Reshaping a nanobody against an LpdD-like chaperone-like domain

The binder, a nanobody, covered a largely helical surface toward the C-terminal end of its target, an LpdD-like chaperone-like domain-containing protein. Leucines and a methionine lay there among lysines and glutamates. All structures and binding effects described here were computed, and none was measured.

Target sequence: MIVVEEGRYGVFLKHIKVGDDLVVIIGGGEKEHIGSVSLMDGKLKTINRDNHKDYVISEYAAKLIYEKIKKPVLVICGIHIDNAKKEEIDILVNNAKKCIELFLMKGGEL

Starting nanobody: DVQLQASGGGSVQAGGSLRLSCVASQNNISKYIMGWYRQVPGSQRERVALIYGDATLYAGSVEGRFTISRDNAKNSIYLQMNNLKPEDSAVYYCRAFNYREYWGQGTQVTVSS

Backbone model:
Amino acid sequence: MIVVEEGRYGVFLKHIKVGDDLVVIIGGGEKEHIGSVSLMDGKLKTINRDNHKDYVISEYAAKLIYEKIKKPVLVICGIHIDNAKKEEIDILVNNAKKCIELFLMKGGEL
Amino acid sequence: DVQLQASGGGSVQAGGSLRLSCVASQNNISKYIMGWYRQVPGSQRERVALIYGDATLYAGSVEGRFTISRDNAKNSIYLQMNNLKPEDSAVYYCRAFNYREYWGQGTQVTVSS
Repeated sequence: MIVVEEGRYGVFLKHIKVGDDLVVIIGGGEKEHIGSVSLMDGKLKTINRDNHKDYVISEYAAKLIYEKIKKPVLVICGIHIDNAKKEEIDILVNNAKKCIELFLMKGGEL
Repeated sequence: DVQLQASGGGSVQAGGSLRLSCVASQNNISKYIMGWYRQVPGSQRERVALIYGDATLYAGSVEGRFTISRDNAKNSIYLQMNNLKPEDSAVYYCRAFNYREYWGQGTQVTVSS
């Protein structure tokens, strides 16, 4: 598990192998949840709930991880702070991107 | 805040080589994920290479041809670009990333057939 920051702005990344395919879970803020789900298998498909920023993260991660592993990847993203200000959202988005980049740079636990 | 100065771009024929340099205003660049991005007009910037500690990450289109490196004493990163192709033509940007992204001014690379 990769963790960037702690507490209110903390973001974590977990992964699970499903055969040769990968499930990645990105969560954080005050309470993680399921905000968006992106599947990349050569084409990108995304299901959004009510949080516009989660799909930015899940799509970024799905594309980036797929480019590296060349296998289907499902990304679940759910980062939540109640009544988040724009600055707080930007911090969380950047922390999530750092988690994804570190995951790929460390070779992941693939 | 980090200020970044990229250099080393130019024109080269296909198959040629170039070396890009990026100097950071802050010492201790080791705390940042450093990297190179590129952009052609009308497209979004795309990641080319990242470096953090001993770890590196390359875009598939450049893997095996490009090498990112770091010199902490000179507060610099480099991109060695070998076997250049016309599709490598772009403006190349240096990035330093921790909890914020800091971008340098671009340097133009032009690869002719």

Residues are numbered sequentially along each chain, without an antibody numbering scheme. At the start, the binder's CDR2 loop gathered around target Met105, while CDR3 lay along the helix from target Asn94 to Glu101. Each mutant carried one swap and was compared with the reference, the best design up to that point.

Carrying L50I, the binder was predicted to attach far less firmly. Its Leu50, in CDR2, had packed against target Glu101 and Met105, and the mutant could not be placed with confidence. Isoleucine has the same volume but branches nearer the backbone, which suggested that shape mattered here.

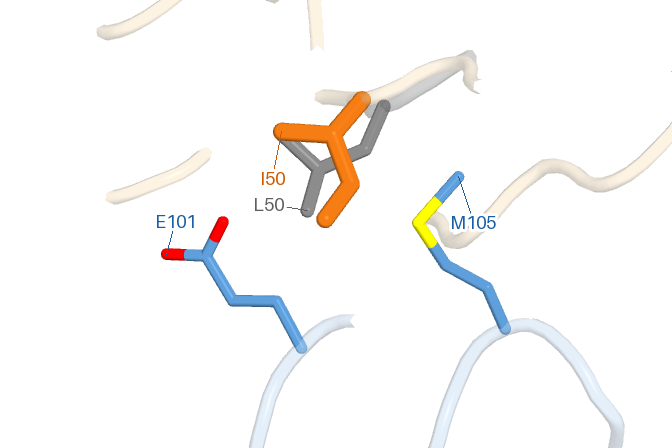
L50I beside target Glu101 and Met105, with the old side chain gray, the new one orange and target residues blue. The close-ups each come from a single predicted structure, whose polar contacts are dashed; the text follows the consensus of the predictions, so the two can differ.

Following Y52K in CDR2, the target was expected to be bound better, and this mutant became the reference. Tyrosine had rested on target Leu102 and Met105, whereas lysine kept only Met105, and the binder shifted. Binder Tyr37 gained a hydrogen bond to target Glu101, the Thr56 backbone bonded to target Lys68, and Leu57 reached target Leu64. Binder Ile33 left target Lys98, Ala55 eased off Met105, and Arg47 lost its salt bridge to target Glu67. The benefit probably came from the new seating as a whole.

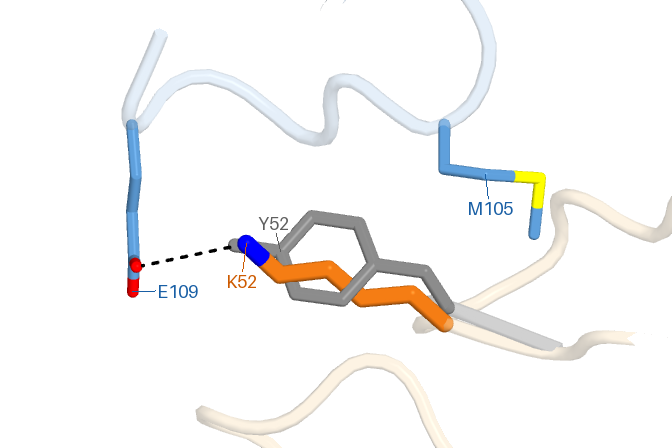
Y52K with target Met105 and Glu109, the old binder laid onto the new pose.

The computed effect of F97Y was strongly detrimental. In CDR3, Phe97 had lain against target Lys98 and Leu102, and with tyrosine no reliable pose emerged. The added hydroxyl may have lacked room or a polar partner.

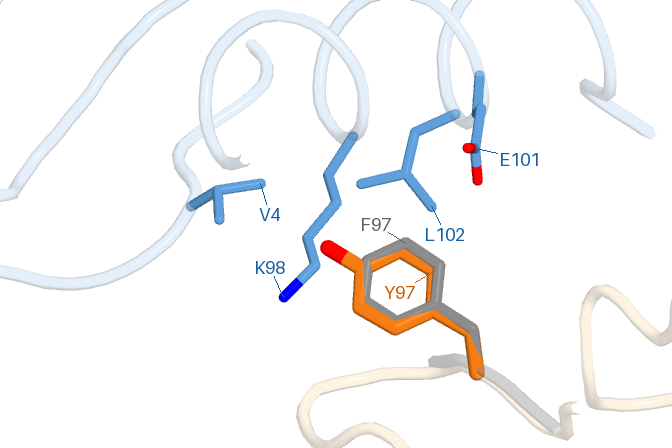
F97Y laid onto the earlier pose, with target Val4, Lys98, Glu101 and Leu102.

With L50R, the modelled hold was far looser. Arginine might have paired with target Glu101, but it replaced leucine's packing on that residue and Met105, and the binding position became uncertain. Together with the isoleucine mutant, this pointed to a site closely fitted to leucine.

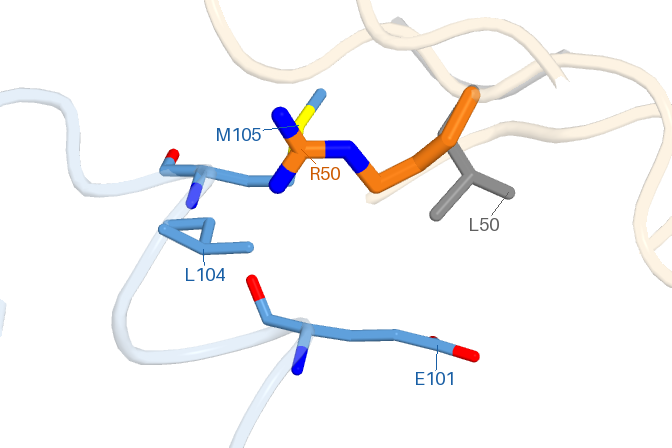
L50R laid onto the earlier pose, with target Glu101, Leu104 and Met105.

The T56F mutant was predicted to attach much less firmly. Thr56, in CDR2, had bonded to target Lys68 through its backbone, and the mutant had no dependable pose. Phenylalanine offers the same backbone atoms, so the new side chain may have disturbed how the loop sat.

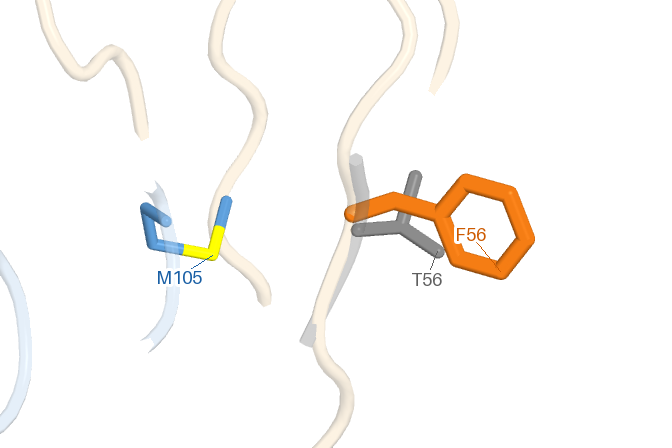
T56F laid onto the earlier pose, near target Met105.

After I51V, the target was expected to be bound about as well as by the reference, which stayed in place. Both side chains only grazed target Met105, so removing one carbon from this CDR2 residue apparently cost little.

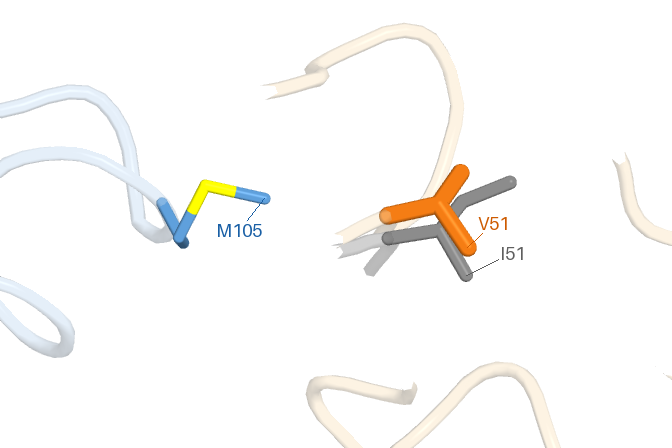
I51V near target Met105.

The effect of L57V on predicted binding was severely unfavorable. Leu57, in CDR2, had packed against target Leu64, and the valine mutant could not be positioned reliably. The shorter side chain probably fell short of this hydrophobic partner.

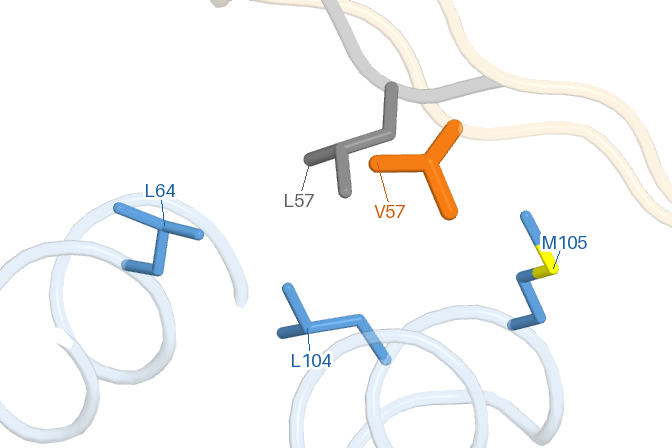
L57V with target Leu64, Leu104 and Met105.

With A55T, the computed hold was tighter, and the swap joined Y52K in the reference. Alanine at this CDR2 position had only brushed target Met105, while threonine packed against it. The slightly larger side chain seemed to fill spare room beside the methionine.

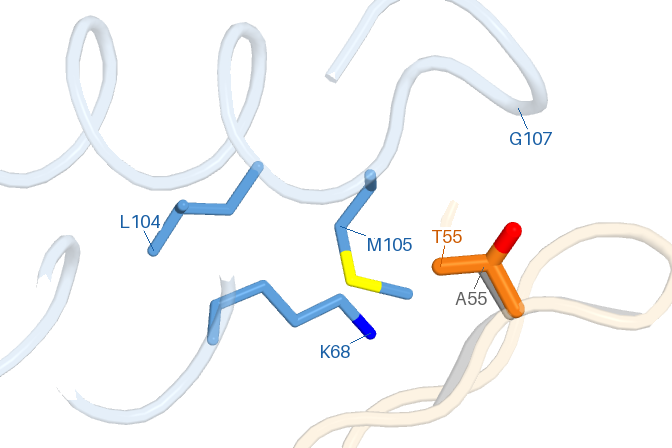
A55T among target Lys68, Leu104, Met105 and Gly107.

Carrying E101D in its CDR3, the binder was predicted to attach more firmly, and this swap was also kept. The binder's glutamate had both packed against target Lys98 and formed a salt bridge with it, and aspartate retained only the bridge. Elsewhere, binder Gln44 gained a hydrogen bond to target Asp90, Arg47 packed on target Leu64, and Leu57 on target Leu104. The shorter acid may have let the binder settle closer while preserving the charge pair.

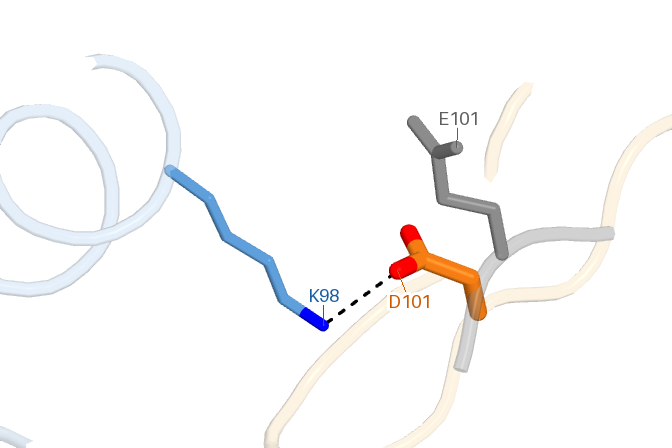
The binder's E101D swap opposite target Lys98.

Following R95F in CDR3, the target was expected to be bound far worse. Arg95 had formed a salt bridge with target Glu101, despite lying near the like charge of target Lys98. Phenylalanine packed on target Leu102 instead, and the binder moved. Its Tyr37 and Gln44 lost their hydrogen bonds, and Arg47 left target Leu64 to pair with target Glu101. Binder Leu57 now met that glutamate too, and Ile33 met target Lys106. These replacements apparently could not make up for the original polar network.

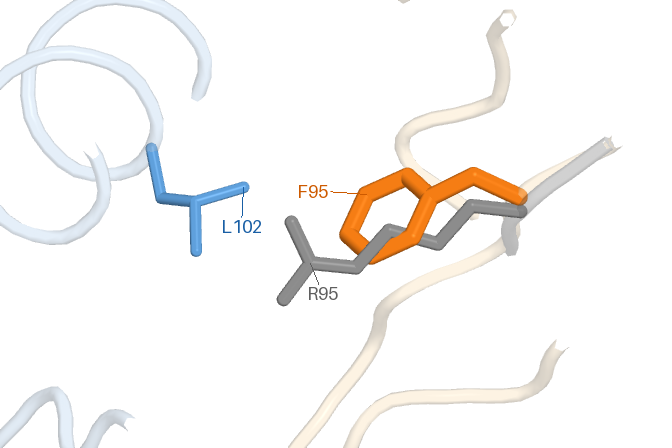
R95F beside target Leu102, the old binder laid onto the new pose.

The modelled effect of K52L was detrimental. In this reference, binder Lys52 scarcely reached target Met105, whereas leucine packed against both Met105 and Lys106. The extra contact did not explain the loss, but lysine had now outperformed both tyrosine and leucine, perhaps because a flexible, charged residue suited this edge of the interface.

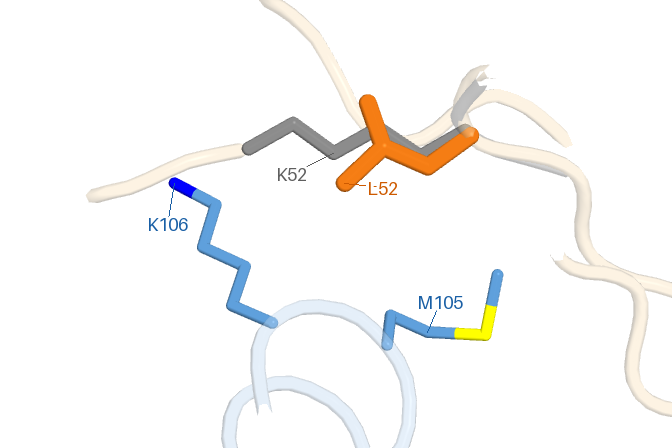
K52L beside target Met105 and Lys106.

With T55K, the predicted hold was neither clearly tighter nor looser, and threonine stayed. Lysine also packed on target Met105, although binder Leu57 lost touch with target Leu104. The position seemed to need some reach beyond alanine, which either residue could supply.

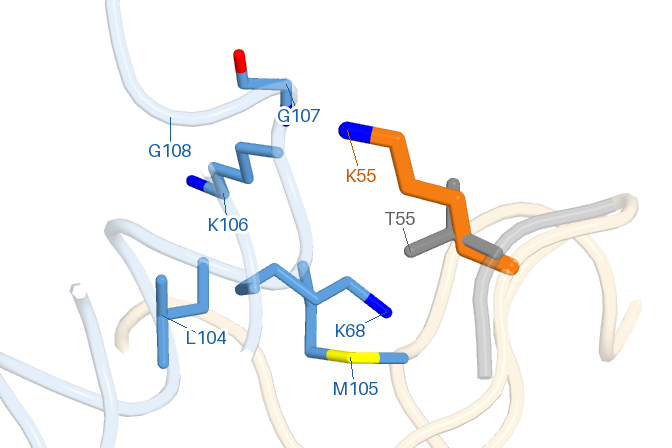
T55K with target Lys68 and the stretch from Leu104 to Gly108.

The Y99K mutant was expected to attach with about equal firmness and was not adopted. This CDR3 position bonded to target Lys98 through its backbone before and after the swap, which likely explained why the side chain mattered so little.

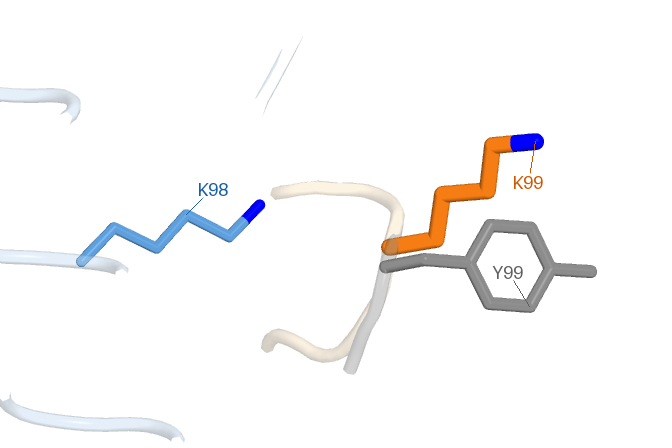
Y99K near target Lys98.

After N98D in CDR3, computed binding was about as good as that of the reference, which was retained. The backbone hydrogen bond to target Lys98 persisted, but the new negative charge formed no salt bridge. Binder Ile33 gained contact with target Lys106, while Leu57 lost target Leu104.

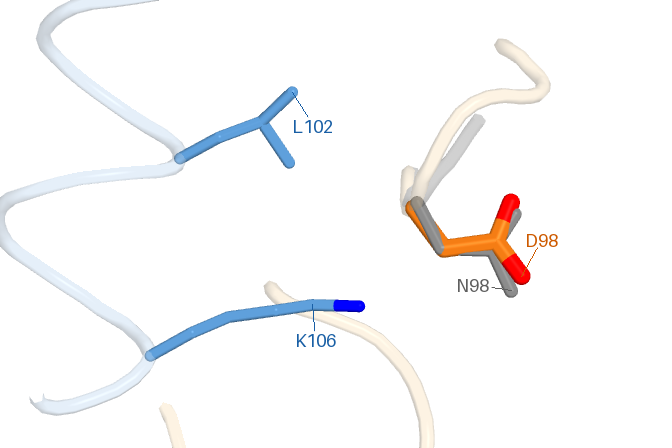
The binder's N98D swap with target Leu102 and Lys106.

The predicted effect of T56E was unfavorable. Glutamate might have paired with target Lys68, yet it only skimmed that residue and Met105, and the backbone hydrogen bond disappeared. As with phenylalanine, a larger side chain seemed unable to support the loop as threonine had.

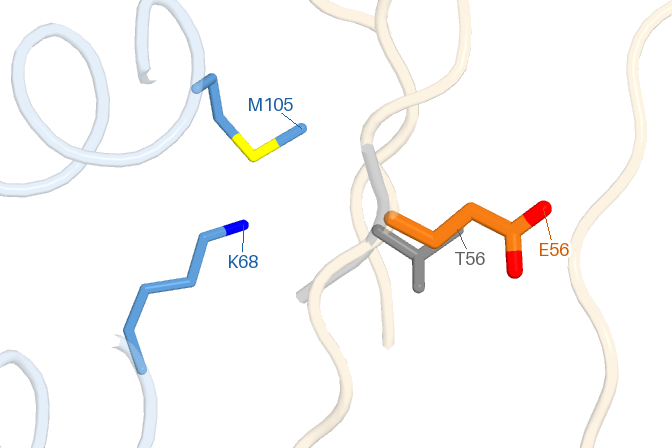
T56E near target Lys68 and Met105.

With Y99T, the modelled hold was essentially unchanged, and tyrosine stayed. The backbone bond to target Lys98 survived again, so aromatic, charged and small polar side chains had all served about equally.

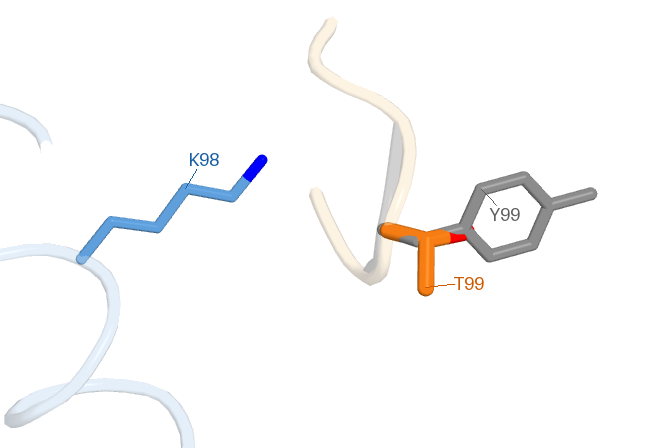
Y99T near target Lys98.

The best design overall carried Y52K, A55T and E101D. It was predicted to bind far better than the starting nanobody, with moderate confidence in the modelled interface.

Final nanobody: DVQLQASGGGSVQAGGSLRLSCVASQNNISKYIMGWYRQVPGSQRERVALIKGDTTLYAGSVEGRFTISRDNAKNSIYLQMNNLKPEDSAVYYCRAFNYRDYWGQGTQVTVSS

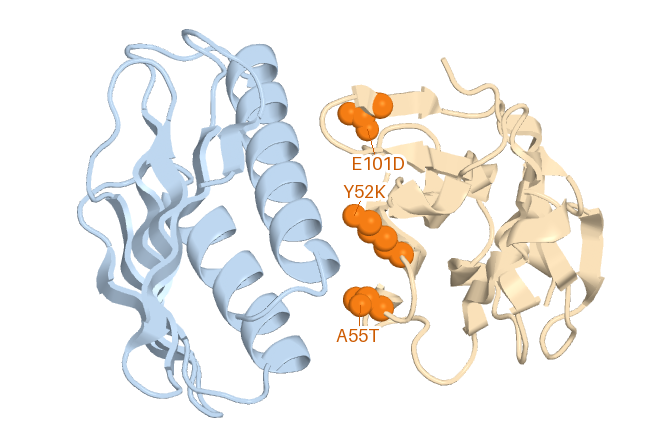
The final complex, with the target pale blue, the binder pale orange and the changed side chains as orange spheres.

For this target, the predictions favored well-fitted nonpolar packing over Leu64, Leu102, Leu104 and Met105. The binder supplied it through Leu50, Leu57 and Phe97, helped by Ile33 and by a residue larger than alanine at position 55. They also favored answering the target's charges, with binder Arg95 and Tyr37 facing target Glu101 and a short acid at binder position 101 facing target Lys98. Threonine suited position 56, whose backbone met target Lys68, and lysine suited position 52. Framework Gln44 and Arg47 added hydrogen bonds to target Asp90 and Tyr60, though neither binder residue was varied.

Binder positions 51, 98 and 99 tolerated the swaps tried without a predicted gain. The computations argued against even conservative changes at Leu50, Leu57 and Phe97, against larger side chains at 56, against hydrophobic bulk at 52, and against trading the Arg95 salt bridge for aromatic packing.